An exposed isoleucine on a helix of the 13 kDa ribonucleoprotein-associated protein from Eremothecium gossypii lies at the heart of the site where this nanobody sits. The structures here are models, and every effect on binding is predicted from them, not measured.

Target sequence: MSSTPNPKAFPLADAALTQQILDVVQQASNMRQLKKGANEATKTLNRGISEFIIMAADCEPIEILLHLPLLCEDKNVPYVFVPSRVALGRACGVSRPVIAASITTNDASAIKSQIYAVKDKIETLLI

Starting nanobody: QVQLQESGGGLVQPGGSLRLSCAASGRIDDDDLESWFRQAPGKEREFVATALWIFGRIFYADSVQGRFTVSRDNAKNTVYLQMNSLKPEDTAVYYCAIFRLGDAADYEAYWGQGTQVTVSS

Structure prediction before any mutation:
């Protein structure tokens, strides 16, 4: 029952893409290119420094996240849901759940190509 | 701590209007999400609208877009939901909520007690 995806969590990454996203999130955290939390993610969108936004599909109520897809569309920033806030939290390097995170822009980043590869895949889901 | 109290519910005919109020006690930060939800009998709670005042954005569910408007009165620490062109499908208990989105993983949620809106002929 609790493993059934919320239909409002669109687009939802499949298992393979989820693992790729979580790997990039972990690397971005290590490179200090990650903001975690829905409030921090919102701030990165308004500041124009977000490459893409990750949200957790098992956030309850999910509606506290739903301003983020709308803001992302306004700012032309890709966004995606992964199934588990616990897994997202672990990728972010914290021992508690994370319901949203933002990969931030750094033109000199050592992981820029990896970030853009994931960003391209996310963009195909939003078509 | 934030305490919320809704008011303004009642019985109204289809096509009518109501204005709901959500009075807050306690501190409301500009980067809090001030939201309205509703729940009809036997149904799950449904999103209605949310305002993120610090960015000047208000988001509405598709089912109410163009008919409902959110506003606030900072002097009274009160958020309003103006509901126009009401339909029987809008019949529900309406809740206001504040979501305080932290800089880390979690959020705090504050809910009101709800106010009944009934739309019937």
């Amino acid at each position: 029952m609790s493993s059934t995806p919320n239909p409002k969590a669109f687009p939802l990454a499949d298992a393979a893409l989820t693992q790729q996203i979580l790997d990039v999130v972990q690397q971005a955290s290590n490179m200090r290119q990650l903001k975690k939390g829905a409030n921090e993610a919102t701030k990165t969108l308004n500041r124009g420094i977000s490459e893409f936004i990750i949200m957790a599909a098992d956030c309850e109520p999910i509606e506290i996240l739903l301003h983020l897809p709308l803001l992302c569309e306004d700012k032309n920033v890709p966004y995606v849901f992964v199934p588990s806030r616990v897994a997202l939290g672990r990728a972010c390097g914290v021992s508690r759940p994370v319901i949203a995170a933002s990969i931030t822009t750094n033109d000199a980043s050592a992981i820029k190509s990896q970030i853009y590869a994931v960003k391209d895949k996310i963009e195909t889901l939003l078509i | 701590q934030v305490q919320l109290q809704e008011s303004g519910g009642g019985l109204v005919q289809p096509g009518g209007s109501l204005r709901l109020s959500c009075a807050a006690s306690g501190r409301i930060d500009d980067d809090d999400l001030e939201s309205w939800f509703r729940q009809a009998p036997g149904k799950e709670r449904e999103f209605v609208a949310t305002a993120l005042w610090i960015f000047g954005r208000i988001f509405y569910a598709d089912s109410v877009q163009g008919r409902f408007t959110v506003s606030r009165d900072n002097a009274k620490n009160t958020v309003y939901l103006q509901m126009n062109s009401l339909k029987p499908e809008d019949t529900a208990v309406y809740y206001c909520a504040i979501f305080r989105l932290g800089d880390a993983a979690d959020y705090e949620a504050y809910w009101g007690q709800g106010t009944q809106v009934t739309v019937s002929s």

That isoleucine is target I64, flanked by P61 and H67 and close to the loop bearing I99. Numbering runs sequentially along each chain, with no antibody scheme. Every replacement is in the nanobody, and each mutant is built from and compared with the working design, the best so far.

The first mutant has R to Y at position 57 in CDR2, plus L to F at 101 and A to G at 105 in CDR3. R57 forms a salt bridge with target D74, L101 rests on target A38 and N39, and A105 on target V98. This mutant is predicted to stick far better and becomes the working design. Y57 lies against target H67 and L71, F101 extends to target I64 and I99, and G105 makes a backbone-to-backbone hydrogen bond with target I99. Nanobody D31 also gains a backbone hydrogen bond to target N39. Broader nonpolar contact and a closer backbone approach may both help, though their shares are unknown.

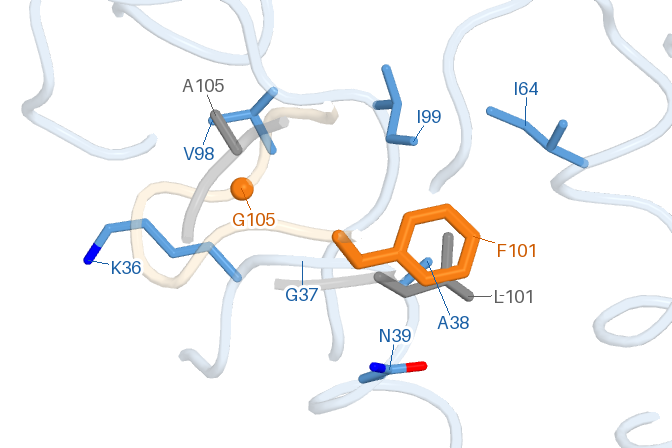
L to F at 101 and A to G at 105 near target A38, N39, I64 and I99, with old side chains gray, new ones orange and target residues blue. These views use one predicted model apiece and draw its polar contacts as dashes; a bond that most other predictions lack is treated as absent in the text.

The next mutant combines F to L at position 101, D to Q at 103 and D to F at 106. F101 spans target A38, N39, I64 and I99, D103 grazes target K36, and D106 pairs with target R96. Together, the replacements severely impair predicted binding. L101 reaches only target I64, Q103 brushes target K36 and E40, and F106 leans on R96 without a salt bridge. The backbone hydrogen bonds of nanobody D31 and G105 disappear, suggesting a looser fit overall.

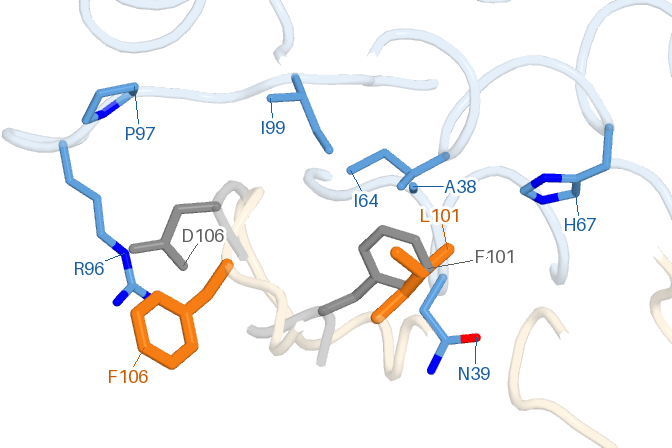
F to L at 101 and D to F at 106, with target A38, N39, I64, R96 and I99.

F to I at position 99 exchanges a CDR3 ring that covers target P61 and I64. The predicted outcome is a loss of affinity. I99 of the nanobody keeps target I64 but misses P61, and nanobody D31 loses its hydrogen bond. A side chain that branches so near the backbone may fit this spot poorly.

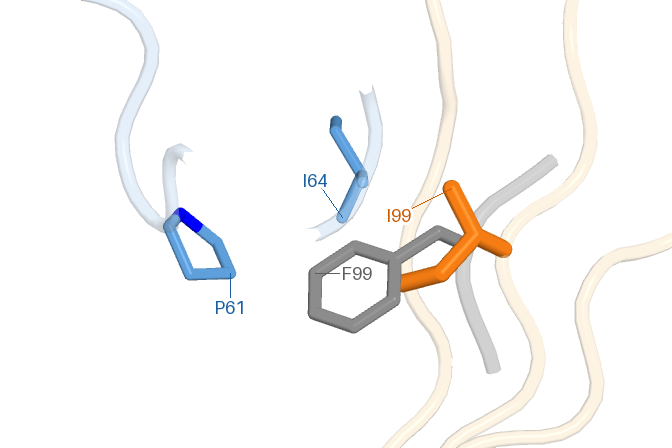
F to I at 99, beside target P61 and I64.

Another mutant carries F to D at position 55 in CDR2, G to D at 105 and D to W at 106. F55 rests on target T42, G105 bonds to the backbone of target I99, and D106 pairs with target R96. It is expected to stick less well than the working design. D55 hydrogen-bonds to target N46 and W106 lies against R96, while D105 only skims the target around G37 and I99. The lost backbone bond and salt bridge are plausible costs.

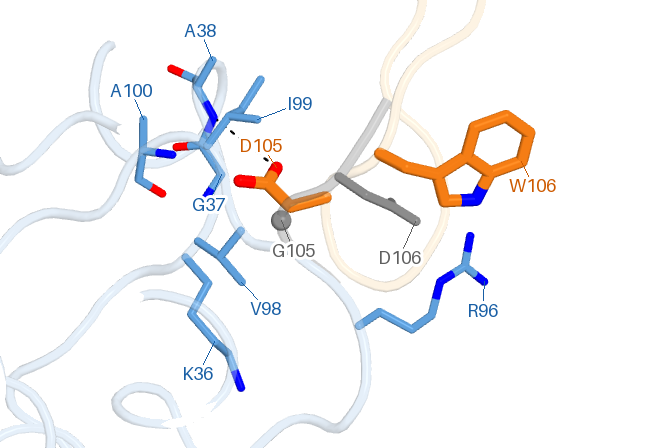
G to D at 105 and D to W at 106, with target K36, G37, R96, V98 and I99.

F to W at position 101 enlarges the ring lying across target A38, N39, I64 and I99. The replacement leaves predicted binding about the same, and F101 stays. W101 meets the same residues, though nanobody D31 loses its hydrogen bond. There seems to be room for a larger aromatic but no reward for it.

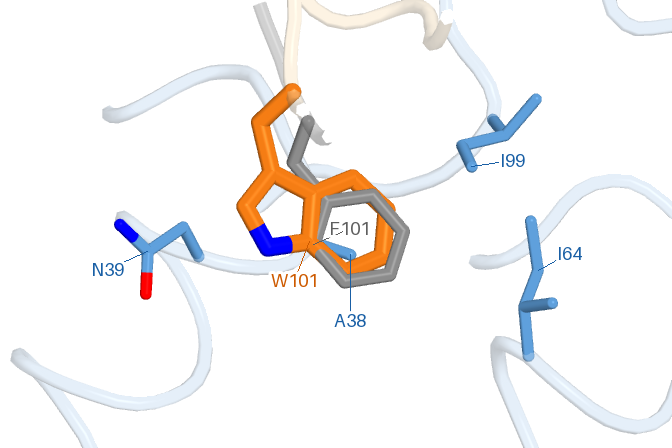
F to W at 101, among target A38, N39, I64 and I99.

Next come F to T at position 55, F to M at 99 and Y to E at 107. F55 contacts target T42, and F99 target P61 and I64. Y107, in CDR3, hydrogen-bonds to the backbone of target E60 and covers target I64 and I99. The prediction is a large loss of affinity. The mutant cannot be placed reliably on the target, so its contacts are unknown. Removing three rings at once may strip away too much nonpolar surface.

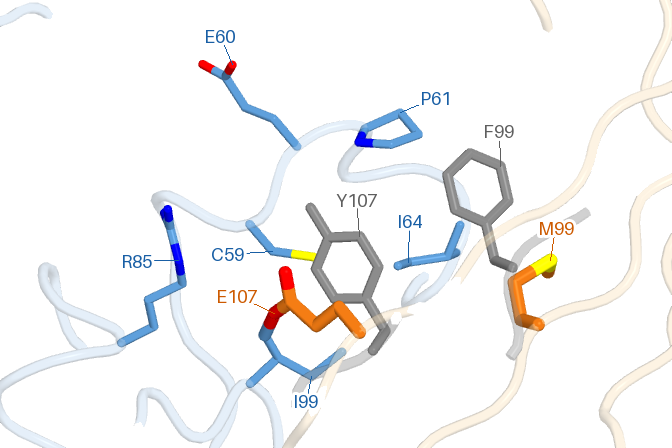
Y to E at 107 and F to M at 99, near target E60, P61, I64 and I99.

Y to T at position 107 alone replaces the side chain linking the target's E60 backbone with its I64 and I99. The nanobody bearing it is predicted to stick far worse. Again the model finds no dependable placement. Threonine keeps a hydroxyl but probably lacks the reach to deliver it and the ring to cover the isoleucines.

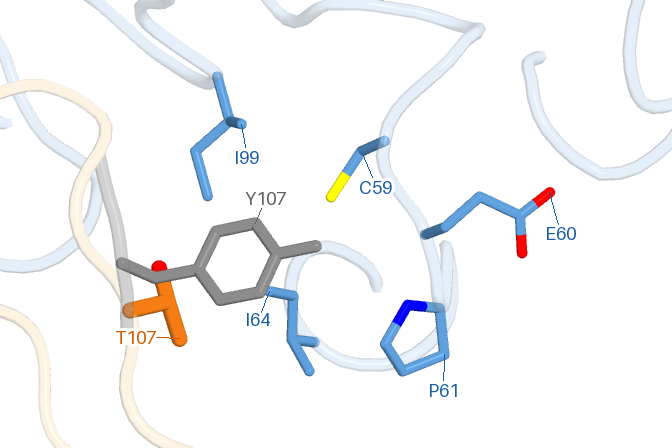
Y to T at 107, with target E60, P61, I64 and I99.

The following mutant has D to Y at position 31 in CDR1, F to Y at 101 and Y to H at 107. D31 makes a backbone hydrogen bond to target N39, F101 stretches from target A38 and N39 to I64 and I99, and Y107 meets target E60, I64 and I99. These replacements impair computed binding. Y31 adds contact with target T42 and K43, and Y101 with target G37. But H107 merely grazes target I99, and nanobody G105 loses its backbone bond. Given the threonine result, losing Y107 may outweigh the added contacts.

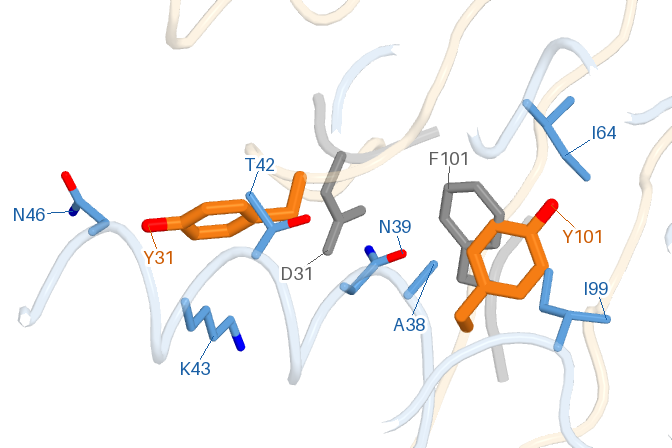
F to Y at 101 and D to Y at 31, near target N39, T42, K43, I64 and I99.

D to L at position 103 replaces a CDR3 acid that only brushes target K36. The predicted outcome is a gain of affinity, and this becomes the working design. L103 settles against target E40. Leucine can lie along the glutamate's carbon chain without bringing a like charge near it, which likely explains the gain.

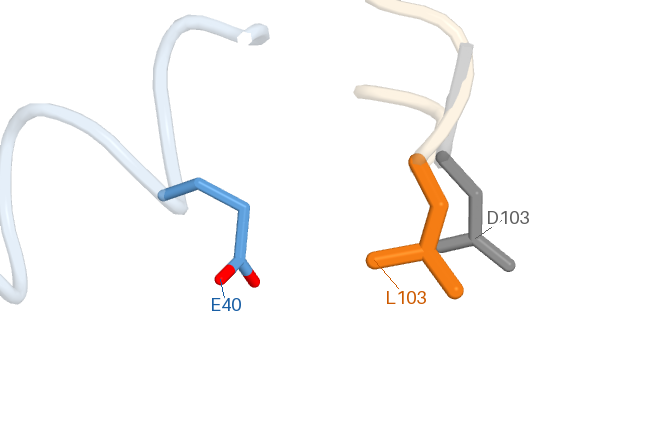
D to L at 103, next to target E40.

The next mutant joins D to A at position 32 in CDR1 with G to L at 102 and A to S at 104 in CDR3. D32 has no lasting target contact, G102 skims target G37, and A104 lightly meets target K36, V94 and R96 through V98. The mutant is expected to stick better, and all three replacements carry forward. A32 and L102 make no consistent contact, and S104 keeps the same faint ones. The contacts do not explain the improvement.

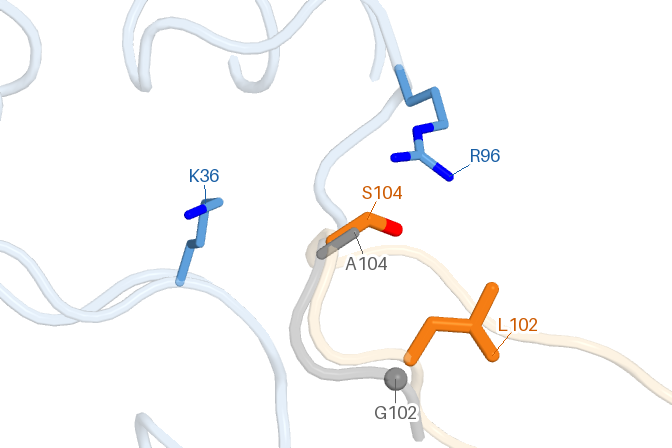
A to S at 104 and G to L at 102, with target K36 and R96.

F to L at position 99 again replaces the ring over target P61 and I64. Swapped into the working design, it boosts predicted binding and is kept. L99 only grazes I64, but nanobody F47 now meets target P61, T50 meets target E63, and Y57 meets target L70. Some contacts with target N39, K43 and N46 are lost. The smaller residue may let the nanobody settle differently. Isoleucine gave the opposite result, so branching could matter, although it was tried in an earlier background.

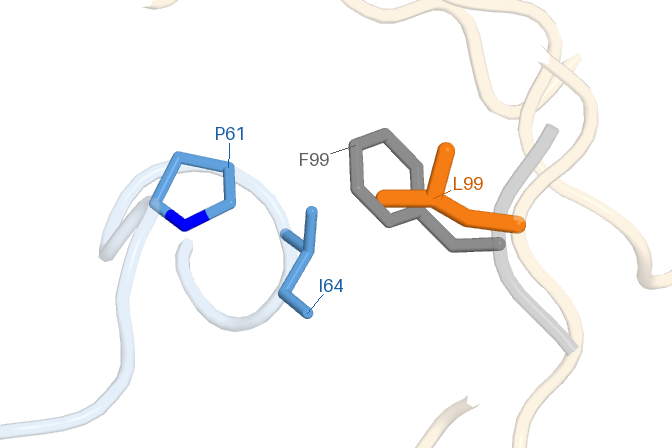
F to L at 99, beside target P61 and I64.

S to G at position 104 removes a side chain in light contact with target K36, V94 and R96 through V98. A large loss of affinity is predicted. G104 gains a backbone-to-backbone hydrogen bond with K36, but nanobody Y107 loses contact with target I99. A second glycine beside G105 may leave the loop too flexible or shift it.

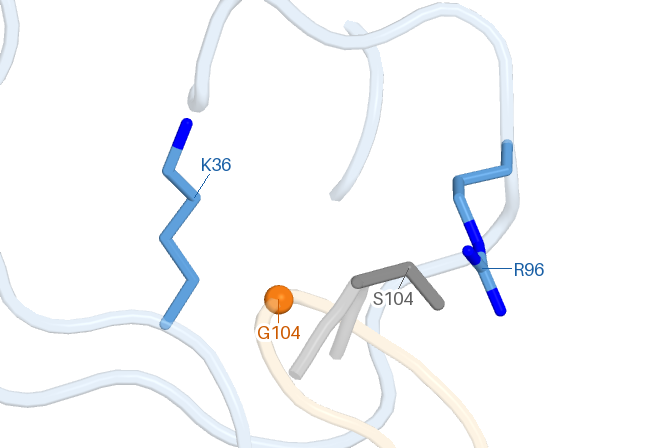
S to G at 104, with target K36 and R96.

Another mutant has D to N at position 31, F to L at 59 in CDR2 and F to N at 101. D31 hydrogen-bonds to target N39, F59 lies along target E63, L66, H67 and L70, and F101 covers target A38, N39, I64, H67 and I99. It is predicted to stick far worse. N31 makes a backbone bond to N39, but L59 retains only target L66, and N101 only reaches target G37 and N39. The backbone bonds of nanobody Y60 and G105 also go. Uncovering the target's nonpolar surface is the likely cause.

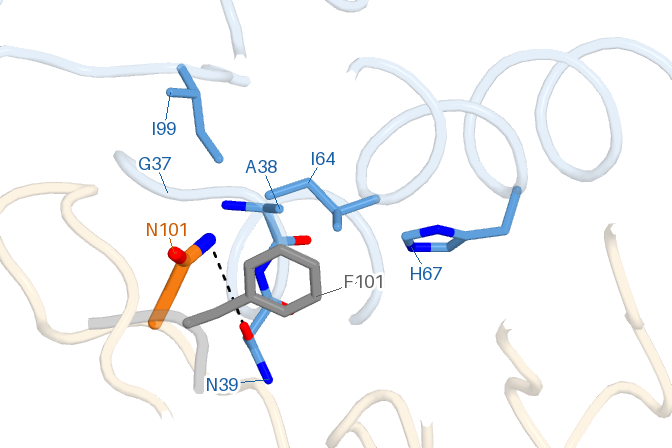
F to N at 101, among target G37, A38, N39, I64, H67 and I99.

G to Y at position 105 puts a ring on the residue whose backbone bonds to target I99. This sharply impairs modelled binding. Y105 keeps that bond and adds contact with target K36, V94 and V98, but nanobody Y107 slips off target I99 and D31 loses some contact with target N39. The bulk may displace more valuable neighbours.

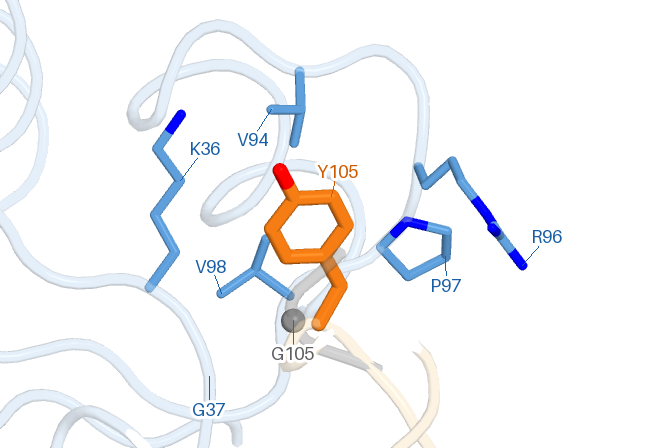
G to Y at 105, near target K36, G37, V94 and V98.

G to Q at position 105 gives the same backbone partner of target I99 a flexible polar side chain. The predicted outcome is a large loss of affinity. Q105 only skims I99, without the backbone bond. Nanobody D31 lets go of target N39, and nanobody D62 ends up near the like charge of target E63. As with tyrosine, a side chain here seems to disturb the wider fit.

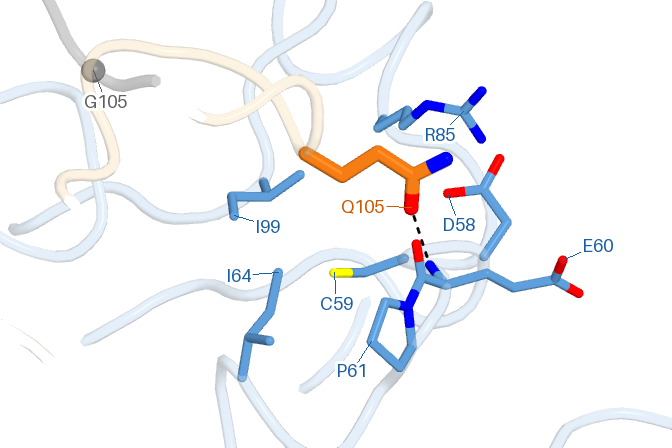
G to Q at 105, with the previous nanobody overlaid on the new pose, near target E60, P61, I64 and I99.

The best design overall is the working design reached with F to L at position 99. It differs from the start at A32, Y57, L99, F101, L102, L103, S104 and G105. It is predicted to bind far better than the starting nanobody, with a confidently modelled interface.

Final sequence: QVQLQESGGGLVQPGGSLRLSCAASGRIDDDALESWFRQAPGKEREFVATALWIFGYIFYADSVQGRFTVSRDNAKNTVYLQMNSLKPEDTAVYYCAILRFLLSGDYEAYWGQGTQVTVSS

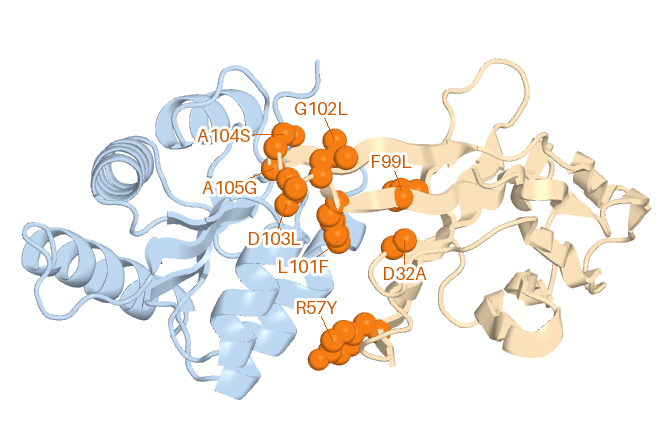
The whole final complex, with the target pale blue, the nanobody pale orange and side chains that differ from the start as orange spheres.

The predictions favor aromatic cover over the target's I64, I99 and H67. Nanobody position 107 calls for tyrosine, whose ring covers the isoleucines while its hydroxyl can reach the target's E60 backbone. Position 101 suits phenylalanine, with tryptophan about equal. Y57 and F59 line the target helix at H67 and L70, though neither was varied alone. Glycine is favored at 105, where the backbone pairs with target I99. Leucine is preferred at 99, and also over aspartate at 103 near target E40.

The predictions argue against shrinking the rings at 101 and 107, bulky side chains at 105, glycine at 104 and isoleucine at 99. Added contacts or hydrogen bonds are not favored when they pull Y107 away from target I99.